Student: The target is a TIGR02450 family Trp-rich protein from Pseudomonadota: MDAMTTKPAPVPRLSPRKLRLSKWTAVAPSNKEKHFLVVELVEPVREGGVVEEIVLEAVHSRRRQTMPWRALTDAASWRQGWL

The starting antibody Fv, numbered sequentially along each chain, is: VH: EVQLVESGGGLVQPGGSLRLSCAASGFDFSESIMNWVRQAPGKGLEWVGEIEKSTSRYTTHYAESVKGRFTISRDDSKNSLYLQMNSLKTEDTAVYYCARLVIFPREFGLGSFFLDPWGQGTTVTVSS VL: DIVMTQTPLSLSVTPGQPASISCKSSQSLPTIVLNNDMNWVLQKPGQSPQRLIYEVSNLDSGVPDRFSGSGSGTDFTLKISRVEAEDVGVYYCMQDLDYNTFGQGTKLEIK

The two are predicted to dock like this:
Amino acid sequence: MDAMTTKPAPVPRLSPRKLRLSKWTAVAPSNKEKHFLVVELVEPVREGGVVEEIVLEAVHSRRRQTMPWRALTDAASWRQGWL
Amino acid sequence: EVQLVESGGGLVQPGGSLRLSCAASGFDFSESIMNWVRQAPGKGLEWVGEIEKSTSRYTTHYAESVKGRFTISRDDSKNSLYLQMNSLKTEDTAVYYCARLVIFPREFGLGSFFLDPWGQGTTVTVSS
Amino acid sequence: DIVMTQTPLSLSVTPGQPASISCKSSQSLPTIVLNNDMNWVLQKPGQSPQRLIYEVSNLDSGVPDRFSGSGSGTDFTLKISRVEAEDVGVYYCMQDLDYNTFGQGTKLEIK
Repeated sequence: MDAMTTKPAPVPRLSPRKLRLSKWTAVAPSNKEKHFLVVELVEPVREGGVVEEIVLEAVHSRRRQTMPWRALTDAASWRQGWL
Repeated sequence: EVQLVESGGGLVQPGGSLRLSCAASGFDFSESIMNWVRQAPGKGLEWVGEIEKSTSRYTTHYAESVKGRFTISRDDSKNSLYLQMNSLKTEDTAVYYCARLVIFPREFGLGSFFLDPWGQGTTVTVSS
Repeated sequence: DIVMTQTPLSLSVTPGQPASISCKSSQSLPTIVLNNDMNWVLQKPGQSPQRLIYEVSNLDSGVPDRFSGSGSGTDFTLKISRVEAEDVGVYYCMQDLDYNTFGQGTKLEIK
């Protein structure tokens, strides 16, 4: 009980700041929007907060959307790079 | 031609305050993410903190060792970066460097990040 | 903060011999941002720090190919296949996943 419950493995910390200017491909494109760029981070308003969201821009339409950056970890939806 | 020049170091007693400046030239300061790094005598490099650019609301982040005592600020109209150090301790004795974060986009994968250039440093001595 | 732990902290090497420096991160550097968040930095005597290796294994411009980097997860290694006199200085690993943190440094000396 004690060793297994009192010292959990550390959860990896991910920093979204490396995502700035990163390139992404939608696996199932819609509205002819296939290639995307992370153009901004949504910085937290509260002191000590963490970045939860990013602004993603479709390359061809220039349409911007705010989304959780962790959504990019879903390989069924996103591939890194402009493929 | 790209330069960073730190100033404002000196001798200060424990509990005192000091404000460091970093003058930037030869690059677009307002579009750059800026950092402070320090090096205690005979010790290694220690990251102090980072300040974002205006489009990211100048958000600041700090190493745990300085959080609550140090404040990073910038004035883009003067191409200047600042470090306000309060409640100084003897372990804050160090050479303080400012450095620019450079992000190189890649065709695949995330951008390459590094600190370049670094200033020459300014010395802060906290001693009774 | 992600803590970077280097070993050894000091290394004395006969010229022409290999050297190896280990760096361990307190957290795994995850694959979705690539395990390329590890960098190696050299501070030569009397100089500002300069980058040697970025993204674990890529040599920066002008760095001799006797330097190499490897590793993944929490464990990373810098190797110098044949140490030369100009290699003296303090070597730091640095993560750039969650801001920037440095290892304690490994001082390389020629014996």

Tutor: All structures and outcomes here are computed predictions, with no binding measurements behind them.

Student: How does H:S56N rank against the starting sequence?

Tutor: They look equivalent in the prediction. In CDR-H2, the serine hydrogen-bonds to target R20 and rests against target E43. Asparagine only grazes both, apparently at little cost. The start remains the parent sequence.

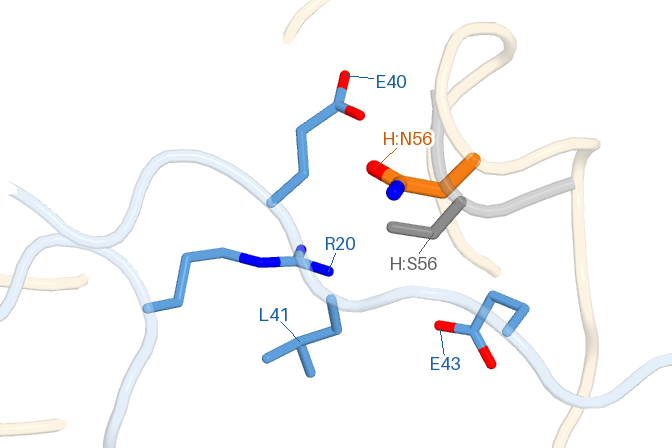
H:S56N near target R20 and E43, with the old side chain gray, the new one orange and target residues blue. Dashes in these pictures mark polar contacts in a single prediction; only those that persist from model to model count as bonds in the text.

Student: Is the variant with H:S56M and H:F113W a stronger binder?

Tutor: No, it is predicted to be equivalent, so neither edit stays. Methionine trades the serine's contacts for target L41, while tryptophan in CDR-H3 lies against target R17 and K18, as phenylalanine does. A salt bridge gained from H:R57 to target E43 may offset a backbone hydrogen bond lost between H:G111 and target K18.

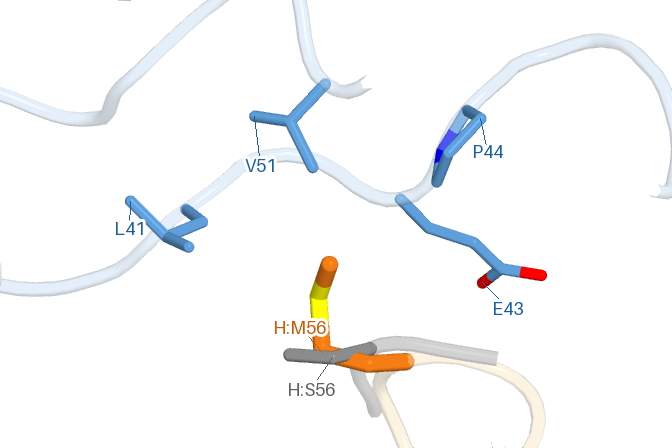
H:S56M near target L41 and E43, with the old binder laid onto the new pose.

Student: How would L:Q27W change the interaction?

Tutor: It likely wouldn't, and the parent sequence stands. This CDR-L1 glutamine only skims target V11, P12 and R13, and the larger tryptophan merely brushes R13.

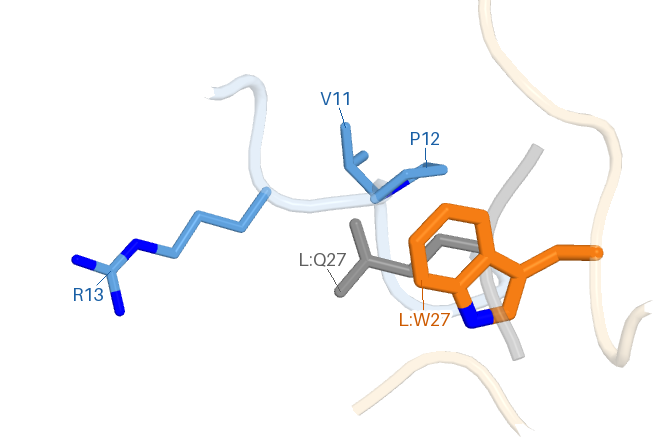
L:Q27W near target V11, P12 and R13.

Student: What would you anticipate from H:L101W with L:D96S?

Tutor: A decline in predicted binding, so both are dropped. H:L101 in CDR-H3 grazes target R17, and L:D96 in CDR-L3 forms a salt bridge with target K18. The variant cannot be placed reliably; lost charge, added bulk or both could be responsible.

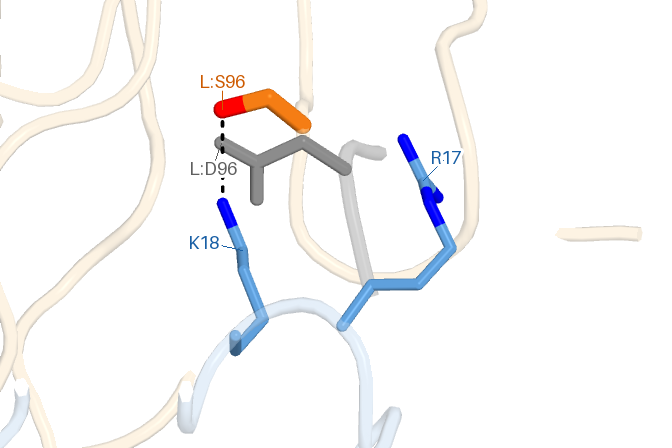
L:D96S near target R17 and K18.

Student: What do H:L110F and L:Y99H do to binding?

Tutor: Predicted binding holds steady, and neither is kept. Phenylalanine in CDR-H3 adds target L14 to the leucine's contacts with K18 and L19. Histidine in CDR-L3 gives up the tyrosine's packing and backbone hydrogen bond with target R17, so gain and loss may cancel.

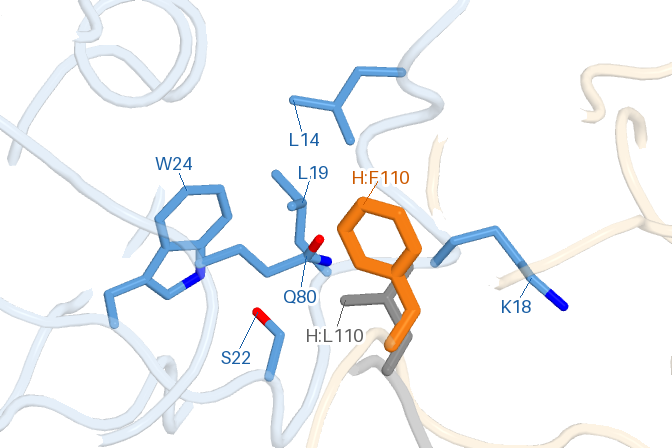
H:L110F near target L14, K18 and L19.

Student: Does H:S56D with L:D98L raise, lower or preserve binding?

Tutor: It lowers predicted binding, so the parent sequence stays. Leucine cannot keep the salt bridge from L:D98 to target R13, and the new aspartate might be repelled by target E43. Without a dependable structure, neither explanation can be singled out.

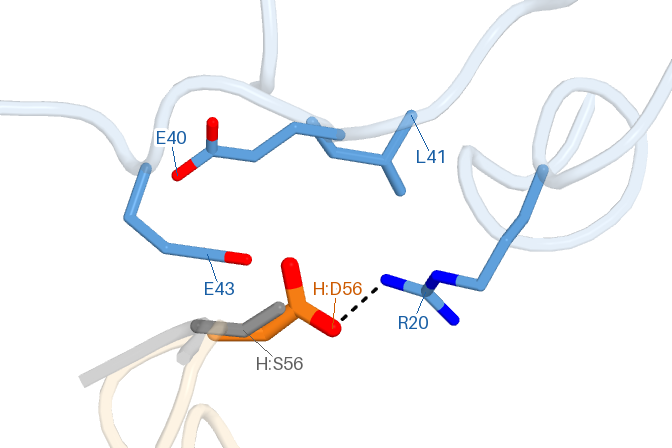
H:S56D near target R20, E40 and E43.

Student: Which binds more strongly, L:L97F or the parent sequence?

Tutor: The variant is predicted to, and it becomes the parent sequence. The CDR-L3 leucine offers a backbone hydrogen bond to target S15, whereas phenylalanine lies against target R13 and L14, where its broad ring probably suits their nonpolar surfaces. H:I103 also settles against target R20, though L:Y99 loses its backbone bond to target R17.

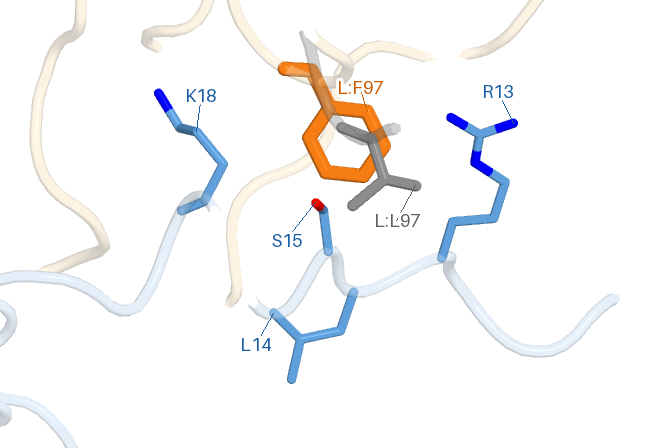
L:L97F near target R13, L14 and S15.

Student: Do H:E52V and L:F97R make a stronger binder?

Tutor: No, the prediction is weaker, and both are set aside. Valine removes the CDR-H2 salt bridge to target R20, and arginine replaces the ring beside target R13 with a like charge. Either could hurt, but the variant's placement is too uncertain to tell.

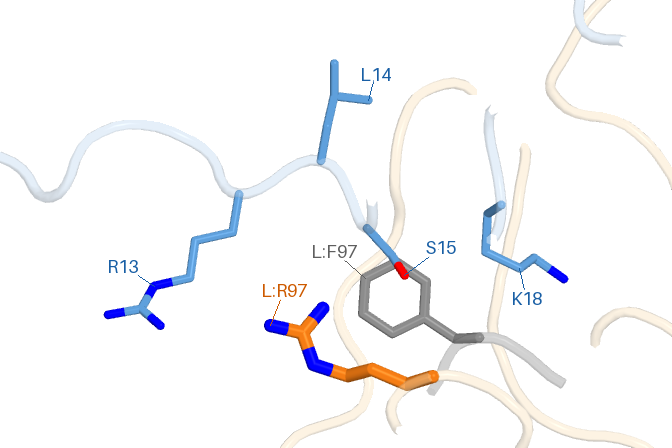
L:F97R near target R13 and L14.

Student: How would H:I33E affect the interaction?

Tutor: It is predicted to weaken it greatly, so isoleucine stays. This CDR-H1 residue only brushes target R20, and the variant yields no trustworthy structure, so contacts don't explain the drop. A nearby arginine is evidently no guarantee that an acid helps.

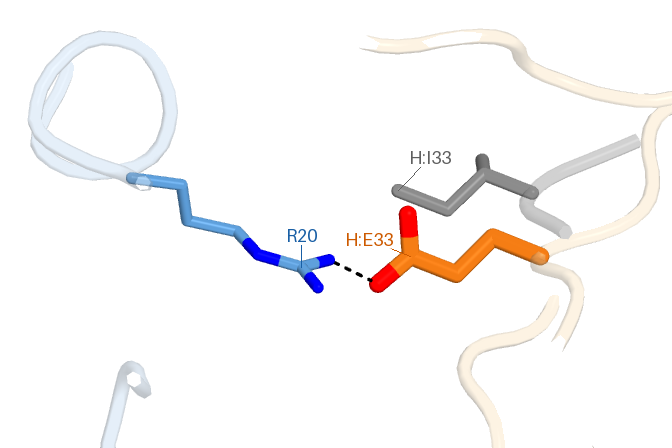
H:I33E near target R20.

Student: What should I expect from L:P30L?

Tutor: An improvement in predicted binding, and it joins the parent sequence. Both residues only graze target R13, but H:E107 gains hydrogen bonds with target Q80 and W82. Replacing a rigid proline in CDR-L1 may let the interface settle differently.

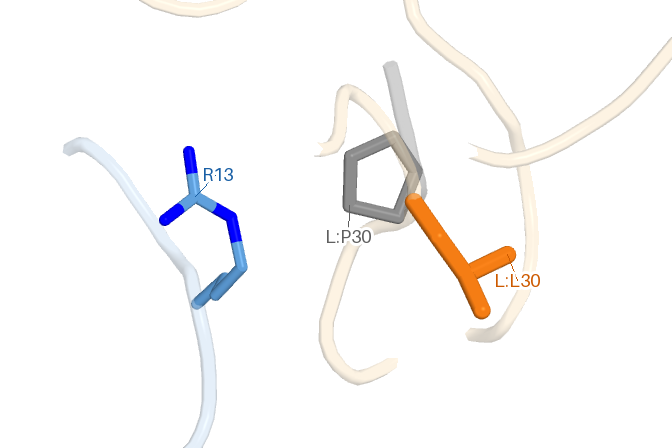
L:P30L near target R13.

Student: What does L:D96I do to binding?

Tutor: It weakens predicted binding sharply and is discarded. The aspartate holds target K18 through a salt bridge and a backbone hydrogen bond. Isoleucine makes neither and scarcely reaches target R17 or K18.

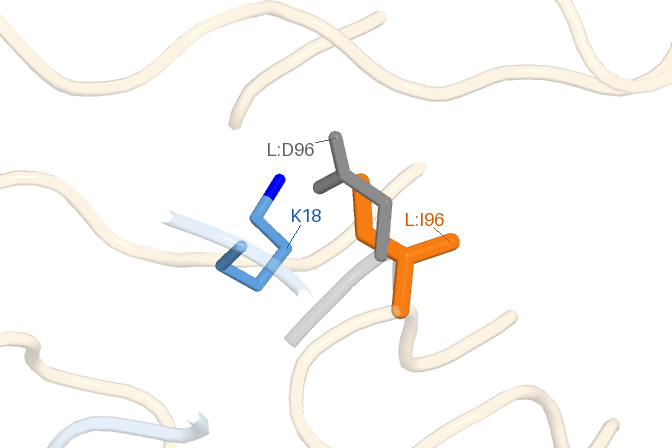
L:D96I near target K18.

Student: Does L:D96S alone raise, lower or preserve binding?

Tutor: It lowers predicted binding greatly, so aspartate stays. Serine also loses those bonds to target K18. Since a small polar residue suffers as a hydrophobic one does, the negative charge is probably what matters.

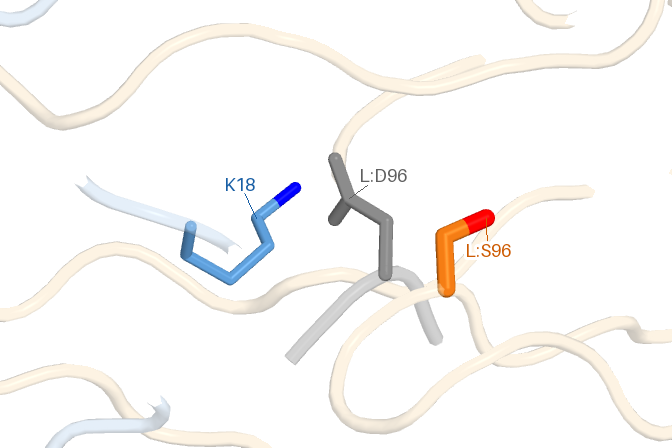
L:D96S near target K18.

Student: How does L:S28E rank against the parent sequence?

Tutor: The parent sequence is predicted to bind more strongly and is retained. Neither residue at this CDR-L1 position makes lasting contact with the target. H:E107 loses its hydrogen bond to the backbone of target W82, but no direct contact explains the decline.

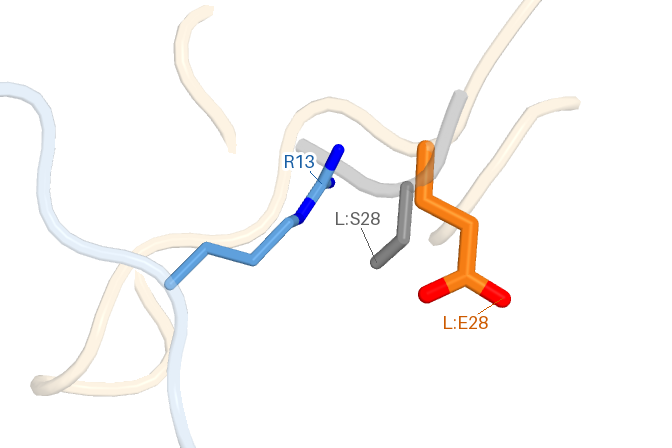
L:S28E shown with target R13.

Student: Is the variant with H:S56N and L:V33F a stronger binder?

Tutor: Yes, it is predicted to be stronger, and both edits enter the parent sequence. In CDR-L1, valine touches target W24 and Q80, while phenylalanine nestles among target L14, L19, W24, L72 and T73 and bonds to Q80 through its backbone. Asparagine keeps the hydrogen bond to target R20 and swaps the one to E40 for bonds to E43 and the L41 backbone.

The ring suits that largely hydrophobic patch, and H:S56N alone is neutral in the starting sequence. Still, the asparagine makes different contacts here, so the credit belongs to the pair.

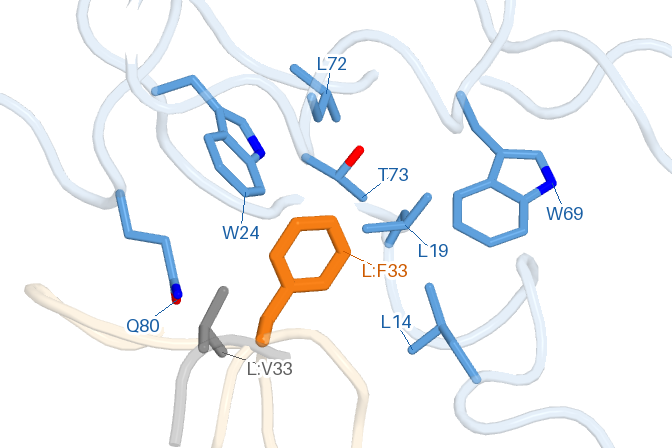
L:V33F near target L14, L19, W24, L72 and T73.

Student: How would H:F108P change the interaction?

Tutor: It is expected to weaken it, so phenylalanine stays. The CDR-H3 ring rests on target L83, whereas proline only skims target Q80. Losing that hydrophobic contact, or constraining the loop, could account for it.

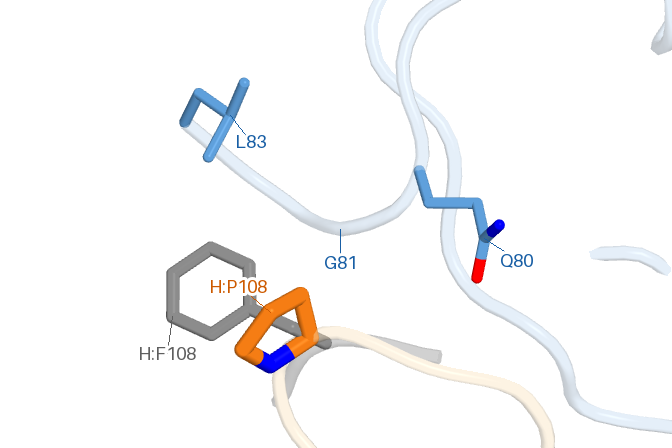
H:F108P near target Q80 and L83.

Student: What outcome would you anticipate for L:L34E?

Tutor: Essentially no change in predicted binding, and it isn't adopted. The CDR-L1 leucine hardly reaches target R13, and glutamate finds no stable partner, so little is lost or gained.

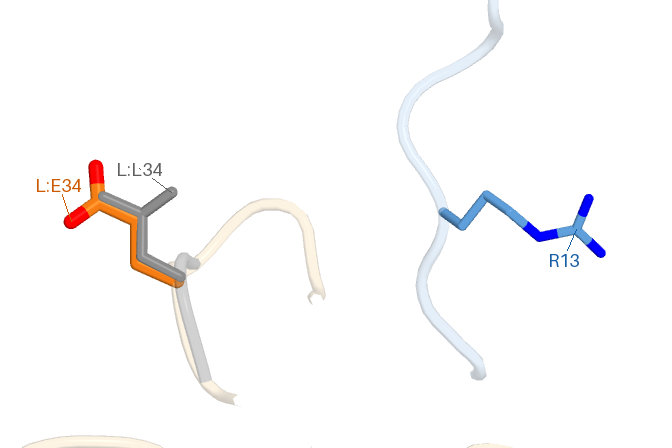
L:L34E shown with target R13.

Student: What does L:F97K do to binding?

Tutor: It weakens predicted binding greatly, so phenylalanine remains. Lysine gives up the contact with target R13 and only brushes S15. Backbone hydrogen bonds from L:I32 to target R13 and from L:F33 to target Q80 also disappear. As with the earlier arginine, a positive charge seems a poor substitute for a ring beside this basic stretch.

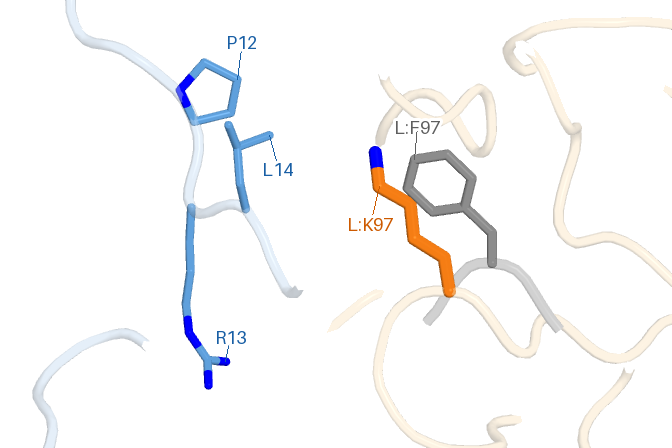
L:F97K near target P12, R13 and L14.

Student: Do L:Q27I and L:L34Y raise, lower or preserve binding?

Tutor: They preserve predicted binding, and the parent sequence is unchanged. Isoleucine just reaches target V11 where glutamine has no lasting contact, and tyrosine loses the leucine's faint touch on target R13. Both CDR-L1 positions again look peripheral.

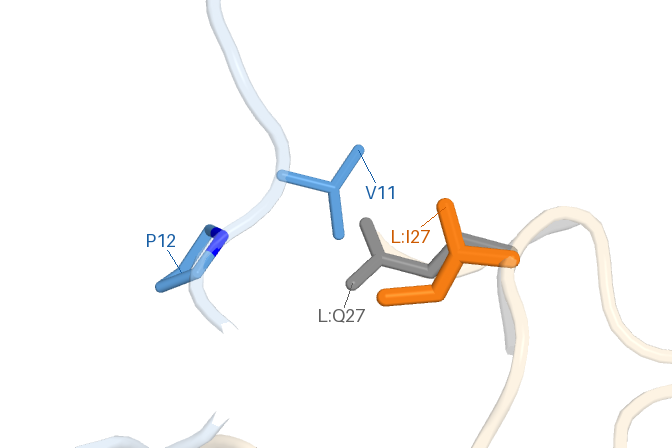
L:Q27I near target V11 and P12.

Student: Which design comes out best overall?

Tutor: The one carrying H:S56N, L:P30L, L:V33F and L:L97F. It is predicted to bind far better than the start, with moderate confidence in its modelled interface: VH: EVQLVESGGGLVQPGGSLRLSCAASGFDFSESIMNWVRQAPGKGLEWVGEIEKSTNRYTTHYAESVKGRFTISRDDSKNSLYLQMNSLKTEDTAVYYCARLVIFPREFGLGSFFLDPWGQGTTVTVSS VL: DIVMTQTPLSLSVTPGQPASISCKSSQSLLTIFLNNDMNWVLQKPGQSPQRLIYEVSNLDSGVPDRFSGSGSGTDFTLKISRVEAEDVGVYYCMQDFDYNTFGQGTKLEIK

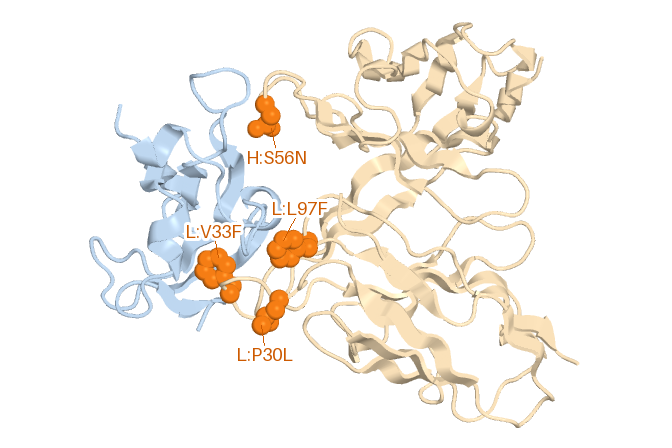
The whole final complex, with the target pale blue, the binder pale orange and side chains that differ from the start as orange spheres.

Student: What does this target want from a binder?

Tutor: The predictions favor acids placed to meet its basic residues. The clearest case is L:D96 with target K18, which L:D37 also engages. H:E50, H:E52 and H:E107 pair with target R17, R20 and K23 respectively, though no variant isolates their contributions.

They also favor aromatic rings: L:F97 against target R13, L:F33 in the patch around target L14, L19 and W24, and H:F108 on target L83. Leucine is preferred to proline at L:30, and a neutral hydrogen-bonding residue fits at H:56, between target R20 and E43.

The edits at L:27 and L:34 offer little. The predictions argue against removing the charge at L:96, putting a positive charge at L:97 or proline at H:108, and adding glutamate at H:33 or L:28.